# Fitting a minibinder to a peptidyl-prolyl cis-trans isomerase

An arginine stands beside a hydrophobic pocket on this peptidyl-prolyl cis-trans isomerase, offering hydrogen bonds to any backbone that passes. The enzyme's partner here is a 63-residue minibinder. All structures and binding outcomes below are computed predictions, not measurements.

Target: MEGDTVAYENPEDTLVLETTKGKVVIKLRPDLAPGHVARYKELAREKFYDGVVFHRVIDGFMAQTGDPTGTGSGGSDKPDLKAEFSAEPHKRGTVSAARTGNPNSANSQFFICFERAPWLDKQYSVWGEVIEGMDVIDQIKKGEPVRDPDSITTMRVAADL

Starting binder: MYITVRNVEEAREALRRAEAGEYEFDDGPFAVKLREPDGYRTILIDDREQLIRVLREYIEENQ

Structure prediction before any mutation:
């Protein structure tokens, strides 16, 4: 009962992920990346991430997900997002948008940093930060490619729960 | 792609693979981690031409 009714300070700016390793809570940062935040909330509301694997998980770097094909080449049917680079550092728990070498190619994929990654700063669009469950993220199966990958079971905006 | 290069021999192999088009750049972020005398230097890689340039420079500096 207690876990079903957790009140978040800003439920419209909070994502709740249930993963195969447990619960992760992400604070959205519309102050940093408003277009990205809007996209991820829209996709969460469409249940787009249900069952999506963590397809690329690199020890000492980051865990990547958000491709419904699980291959790394896929995304949503929505237009690519324009870059929203900021001075926010990529640190442990930072949630940032994956992209190709084109800075304006983010779509639905994202990654969660295990550690400080200064080489990404101002070149990737930070849109959130993990506020609960970084220990869960630490347990996500690693690989490139990942064998028998962990997945997002559900991803929901907290206001909808 | 997240490539760890521990020495010149590994850099030459990574360079051969890059020149042969064996790396994909459609699922970033990408980086190459280069062994230096006092640790590693990590460089964000956006495309094949950049990776080739970075690896060639590393080989020149360390052979």
């Amino acid at each position: 009962m207690e876990g079903d009714t957790v009140a978040y300070e800003n439920p419209e700016d909070t994502l709740v992920l249930e993963t195969t390793k447990g619960k992760v809570v992400i604070k959205l940062r519309p102050d940093l990346a408003p277009g990205h935040v809007a996209r991820y909330k829209e996709l969460a509301r469409e249940k787009f991430y249900d069952g999506v694997v963590f397809h690329r998980v690199i020890d000492g770097f980051m865990a990547q997900t958000g491709d419904p094909t699980g291959t790394g080449s896929g995304g949503s049917d929505k237009p690519d997002l324009k870059a929203e680079f900021s001075a926010e550092p990529h640190k442990r728990g930072t949630v940032s948008a994956a992209r190709t070498g084109n800075p304006n190619s983010a779509n639905s994929q994202f990654f969660i940093c295990f550690e400080r990654a200064p080489w990404l700063d101002k070149q990737y669009s930070v849109w959130g930060e993990v506020i609960e469950g970084m220990d869960v993220i630490d347990q996500i199966k690693k690989g490139e490619p990942v064998r028998d990958p962990d997945s997002i079971t559900t991803m929901r905006v907290a206001a909808d729960l | 792609m997240y490539i760890t290069v521990r020495n010149v021999e590994e850099a030459r192999e990574a360079l051969r693979r890059a020149e042969a088009g064996e790396y994909e750049f459609d699922d970033g972020p990408f980086a190459v981690k280069l062994r230096e005398p006092d640790g590693y230097r990590t460089i964000l890689i956006d495309d094949r031409e950049q990776l080739i340039r970075v690896l060639r420079e590393y080989i020149e500096e360390n052979q």

The arginine is the target's R56. In the starting model, a binder loop spanning D26 to P29 lies across the site, with P29 among the target's F61, F111, L120 and Y124. Nearby, the binder's Y2 rests on target I58 and F61, and a binder strand brings T42 against target W119.

## 1. A31→P

Changing the binder's A31 to proline is expected to hurt badly. The alanine only grazes the target's W119, yet the mutant has no reliable bound pose. Position 31 lies in the binder's second strand, where proline would remove a backbone NH and restrict the chain, so the likely damage is to the binder's own structure.

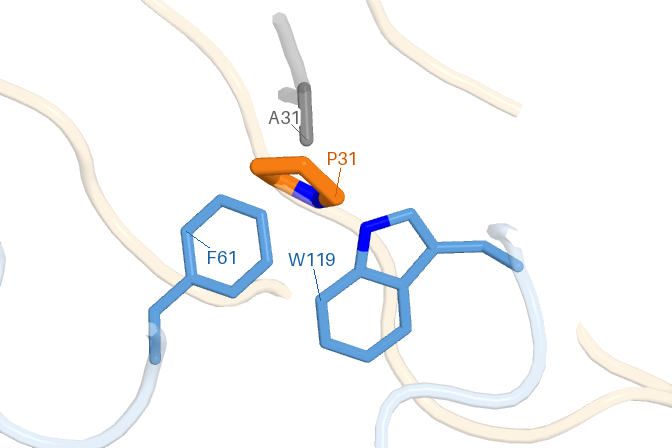
A31→P near target F61 and W119, with the old side chain in gray, the new one in orange and target residues in blue. In every panel, a dashed line is a polar contact in that particular model; some don't hold up in repeat predictions, and the text doesn't count them.

## 2. M1→D and P29→W

Together, M1→D and P29→W are expected to hurt severely. The binder's M1 originally hydrogen-bonds through its backbone to target R56 and E144, while P29 fills the hydrophobic pocket. The double mutant cannot be placed with confidence. Tryptophan may be too large for the pocket, although this design cannot separate the two mutations.

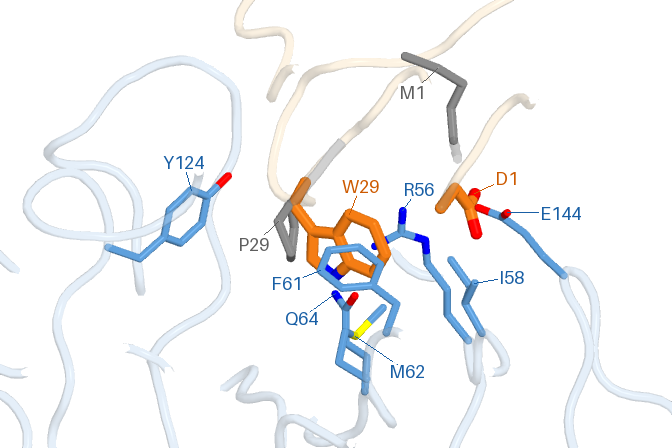
P29→W and M1→D, laid onto the earlier pose, with target R56, F61, Y124 and E144.

## 3. P29→L

On its own, P29→L is expected to hurt greatly. The binder's proline nestles against target F61, F111, L120 and Y124 while its backbone hydrogen-bonds to R56. Leucine is also nonpolar, but yields no convincing complex. This suggests that the pocket recognizes the compact ring, or the backbone shape it imposes, as well as hydrophobicity.

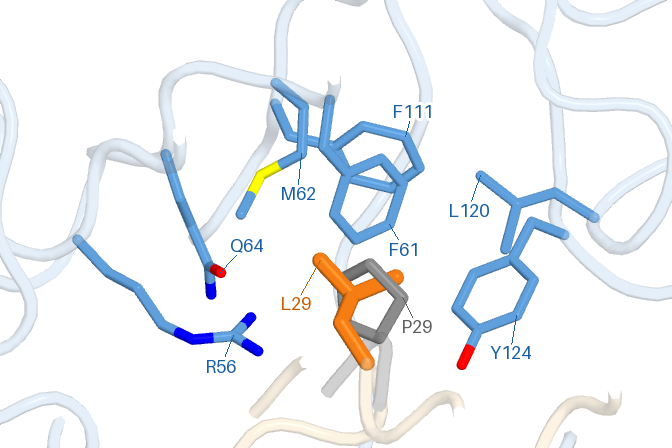
P29→L among target R56, F61, F111, L120 and Y124.

## 4. P29→D

Aspartate in place of the binder's P29 is expected to hurt sharply. The ring's pocket contacts give way to a model with no dependable binding mode. Besides losing the ring, this mutation would put a carboxylate among nonpolar side chains, where shedding its water is probably costly.

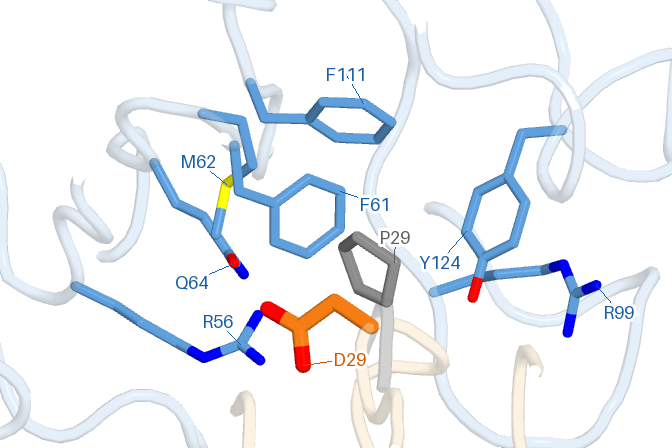
P29→D, superimposed on the earlier pose, with target R56, F61, F111 and Y124.

## 5. D46→I

The mutation D46→I is expected to make little difference. In a binder loop, D46 forms a salt bridge with target R99 and lies against G101; isoleucine merely brushes G101. The salt bridge apparently adds little net stability, as often happens when water competes for both charges. The starting binder remains the best design so far.

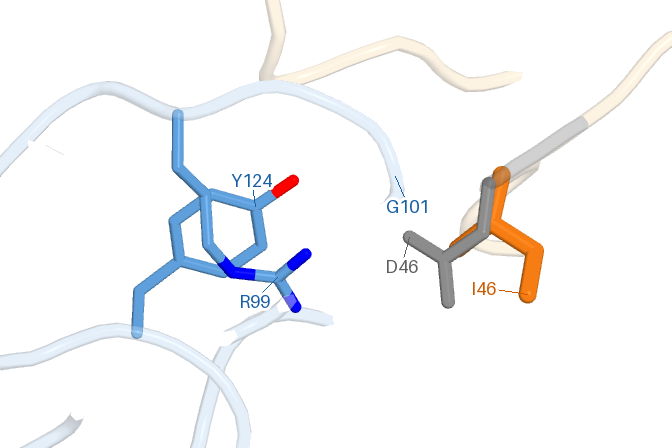
D46→I beside target R99, G101 and Y124.

## 6. G28→N

Replacing the binder's G28 with asparagine is expected to hurt a great deal. The glycine backbone hydrogen-bonds to target Q64 and to the backbone of R99, whereas the mutant finds no trustworthy pose. Glycine can approach closely and adopt angles that most residues resist, and either property could matter just before the proline.

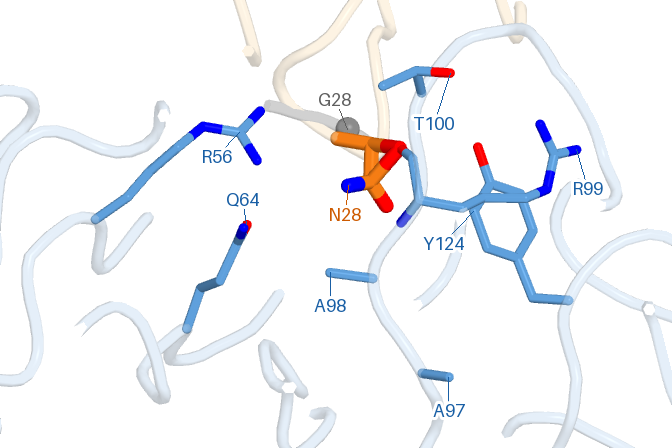
G28→N with target Q64, A98, R99 and T100.

## 7. G28→A and F30→P

The pair G28→A and F30→P is expected to hurt. The binder's A28 keeps the backbone bond to target R99 and gains contact with T100 and Y124, but loses the bond to Q64. Binder position 30 skims target R56 and Y124 before and after. Elsewhere, binder D26 loses its hydrogen bond to S73, and D46 leaves G101. The added methyl may displace the loop, but the new proline could share the blame.

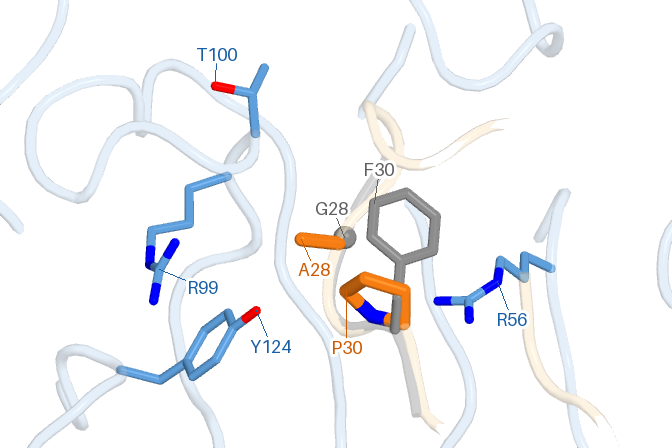
G28→A and F30→P near target R56, R99, T100 and Y124.

## 8. D26→N and T42→K

Combining D26→N with T42→K is expected to help, and this becomes the best design so far. At binder position 26, a hydrogen bond to target S73 gives way to packing against G72 and S73. At 42, lysine rests on target W119, as threonine did.

The binder's D27 also rearranges: it gives up its hydrogen bonds to target H55 and R56, bonds to Q64 through its backbone instead of its side chain, and settles against R99 and Q109. Removing one of two adjacent negative charges may ease the loop, or lysine's long chain may cover the tryptophan better. Neither mutation can be credited alone.

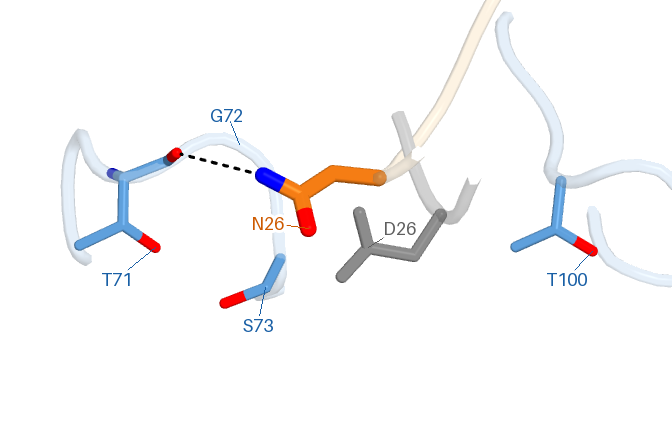
D26→N beside target T71, G72, S73 and T100.

## 9. N26→Q and P29→Y

Making N26→Q and P29→Y together is expected to hurt heavily. Beforehand, the binder's N26 touches target G72 and S73, and P29 fills the pocket, where its partners include M62. Afterwards no credible pose remains. The earlier single mutations of P29 make loss of the proline the likelier cause, though glutamine's share is unknown.

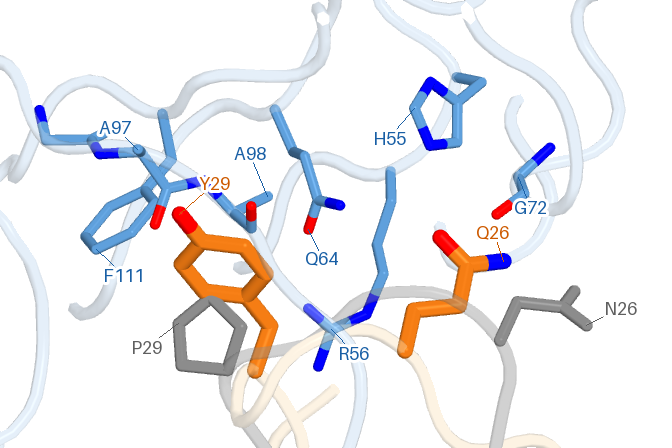
P29→Y and N26→Q, overlaid on the earlier pose, with target R56, Q64, G72 and F111.

## 10. K42→I

Isoleucine in place of the binder's K42 is expected to help, and it is carried forward with N26. Both side chains lie against target W119, and the only other contact change is that binder N26 slips off S73. The contacts alone do not explain the gain. Plausibly, a branched nonpolar side chain suits both the indole surface and the binder's third strand better than flexible, charged lysine.

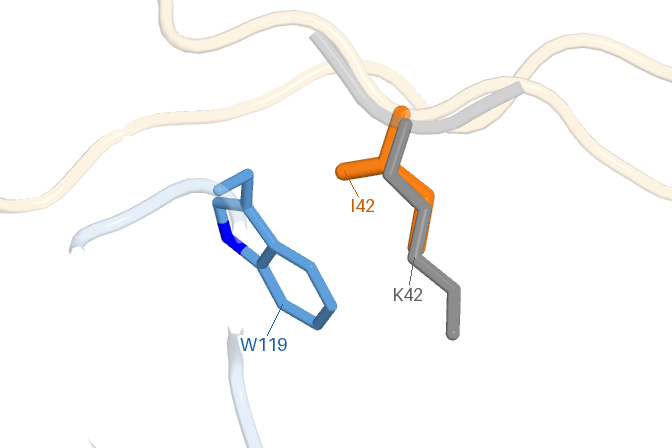
K42→I against target W119.

## 11. A31→G

Trimming the binder's A31 to glycine is expected to hurt badly. The faint contact with target W119 disappears, and changes spread across the interface. Binder M1 loses its backbone bond to R56, N26 leaves G72, and D27 trades its bond to Q64 for bonds to H55 and R56, while Y2 reaches W119. Glycine and proline both tend to destabilize strands, so alanine probably serves to support the binding surface.

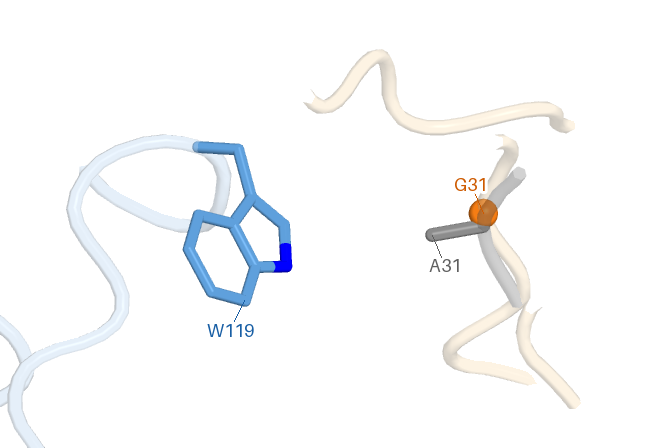
A31→G near target W119.

## 12. D27→S

The mutation D27→S is expected to be roughly neutral and is not kept. Serine preserves the binder's backbone bond to target Q64 and replaces aspartate's packing against R99 and Q109 with a hydrogen bond to the R99 backbone. Binder N26 also regains S73. The exchanges seem to balance, implying that the negative charge is dispensable.

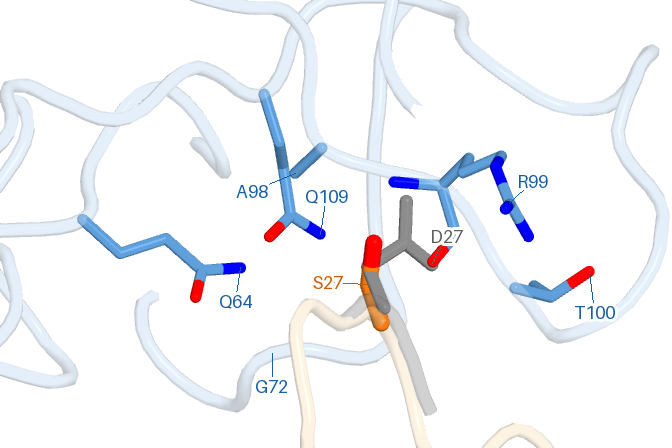
D27→S with target Q64, G72, R99 and Q109.

## 13. L44→A

Shortening the binder's L44 to alanine is expected to help, and A44 joins N26 and I42 in the best design so far. From the third strand, leucine leans on target Q123 and Y124; alanine meets W119 instead. In the binder's loop, N26 recovers its contact with S73 and G28 its backbone bond to Q64. The smaller side chain may let the strand settle closer and the loop seat more fully.

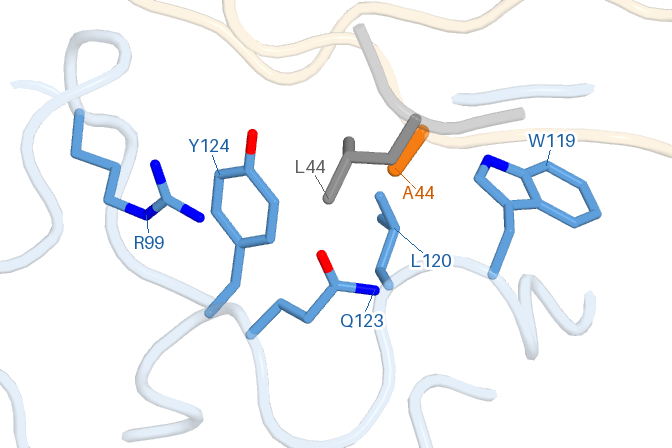
L44→A among target W119, L120, Q123 and Y124.

## 14. P29→A

Alanine at the binder's P29 is expected to hurt severely. Proline touches target F61, M62, F111, L120 and Y124, while the alanine variant cannot be docked reliably. Excess bulk cannot be the explanation here. With small, large and charged replacements all faring poorly, the common factor appears to be loss of the ring.

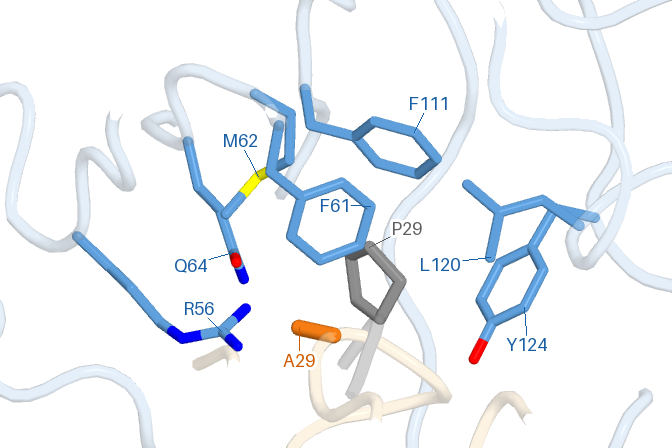
P29→A, laid onto the earlier pose, with target F61, M62, F111, L120 and Y124.

## 15. F30→E

The mutation F30→E is expected neither to help nor to hurt, so phenylalanine stays. The binder's F30 lies against target R56, whereas glutamate makes only glancing contact with R56 and Y124, and binder N26 loses S73. No salt bridge appears despite the nearby arginine. The aromatic ring seems to contribute little at this loop position.

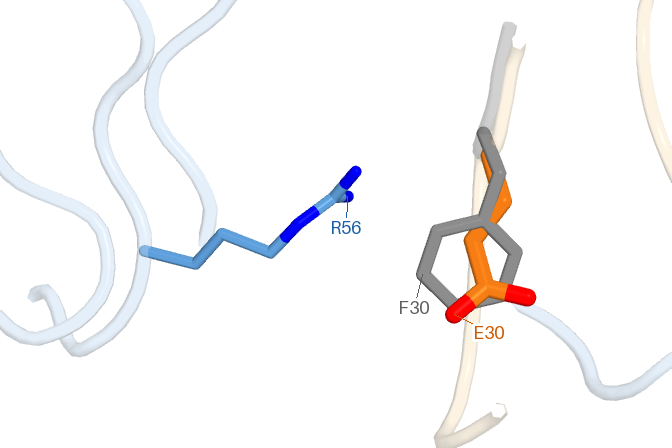
F30→E beside target R56.

## 16. M1→E and A31→Q

Jointly, M1→E and A31→Q are expected to hurt greatly. The binder's M1 backbone bonds to target R56 and E144, and A31 lightly touches W119; the double mutant has no well-defined placement. Glutamine may crowd a position already sensitive to change, but an acid near the target's E144 could also be unfavorable.

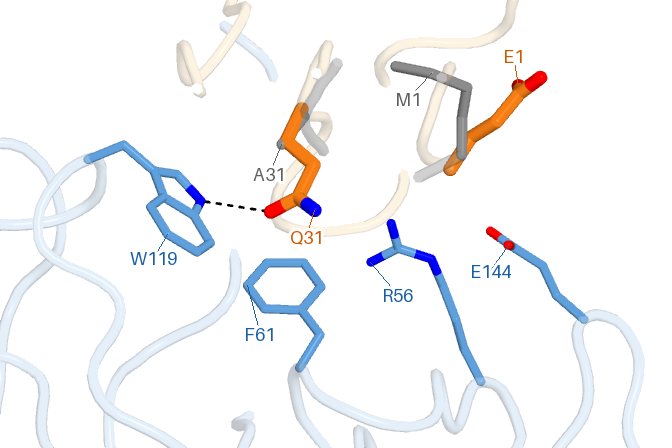
M1→E and A31→Q with target R56, F61, W119 and E144.

## 17. D27→S and G28→Q

Pairing D27→S with G28→Q is expected to hurt sharply. The binder's Q28 retains the backbone bonds to target Q64 and R99, adds packing against R99, T100 and Y124, and hydrogen-bonds to Y124. Its neighbors in the loop lose ground: position 27 no longer bonds to Q64 or G72, N26 leaves G72 and S73, and P29 loses M62.

Since D27→S was about neutral in design 12, glutamine is the likelier cause. It seems to gain its contacts by prying the loop out of place.

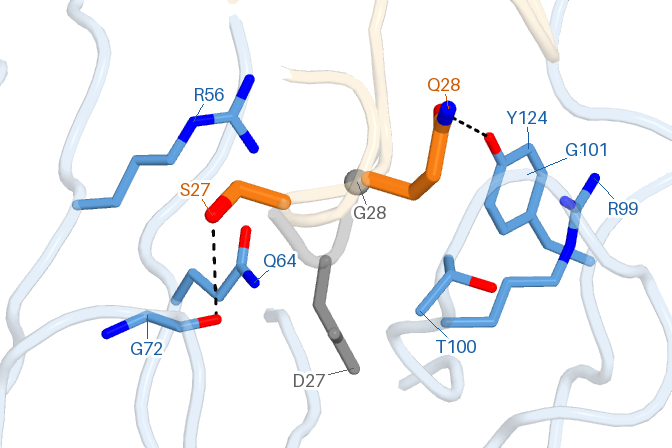
G28→Q and D27→S among target Q64, G72, R99, T100 and Y124.

## 18. D27→S

Made alone, now with A44 present, D27→S is expected to leave binding about the same and is not adopted. The binder keeps its backbone bond to target Q64 but loses the one to G72, along with packing against R99 and Q109. Those contacts appear expendable, which points more firmly to G28→Q as the source of harm in design 17.

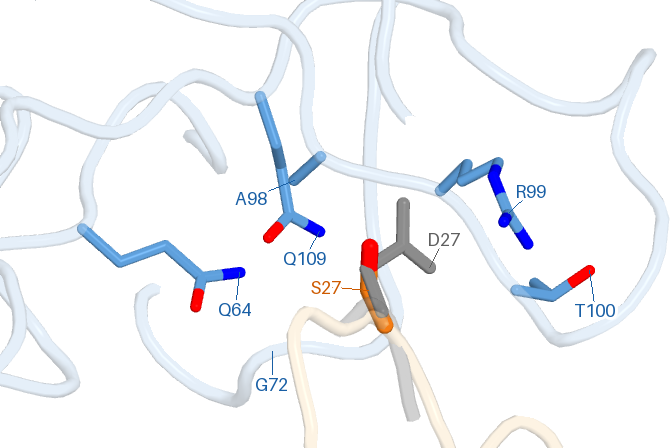
D27→S near target Q64, G72, R99 and Q109.

## The resulting binder

The best design overall is design 13. It carries D26→N, T42→I and L44→A, and its predicted binding is far better than that of the starting binder.

Final binder: MYITVRNVEEAREALRRAEAGEYEFNDGPFAVKLREPDGYRIIAIDDREQLIRVLREYIEENQ

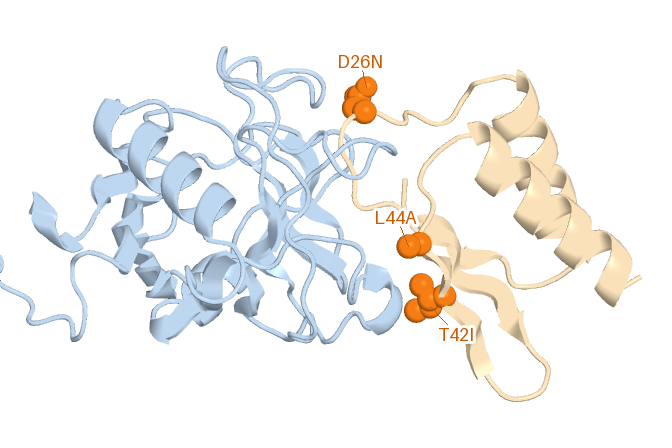
The final complex, with the target in pale blue, the binder in pale orange and the side chains that differ from the start as orange spheres.

## What this target wants

The predictions favor, above all, a glycine followed by a proline in the binder's loop. G28 lays its backbone against target Q64 and R99, and P29 fills the pocket of F61, M62, F111, L120 and Y124 while accepting a backbone hydrogen bond from R56. Every design that replaces either is expected to bind less well, even when the new side chain adds contacts.

Against the target's W119, the models prefer nonpolar side chains of suitable size: isoleucine over lysine at binder position 42, and alanine over leucine at 44. They also favor keeping alanine at 31 and avoiding proline or glycine there.

Neutral asparagine at binder position 26 is favored only as part of a pair of mutations. The binder's M1 and Y2 contact the target in the final model, but neither is varied alone. Positions 27, 30 and 46 tolerate serine, glutamate and isoleucine respectively, so the predictions leave some freedom there, provided the glycine and proline stay seated.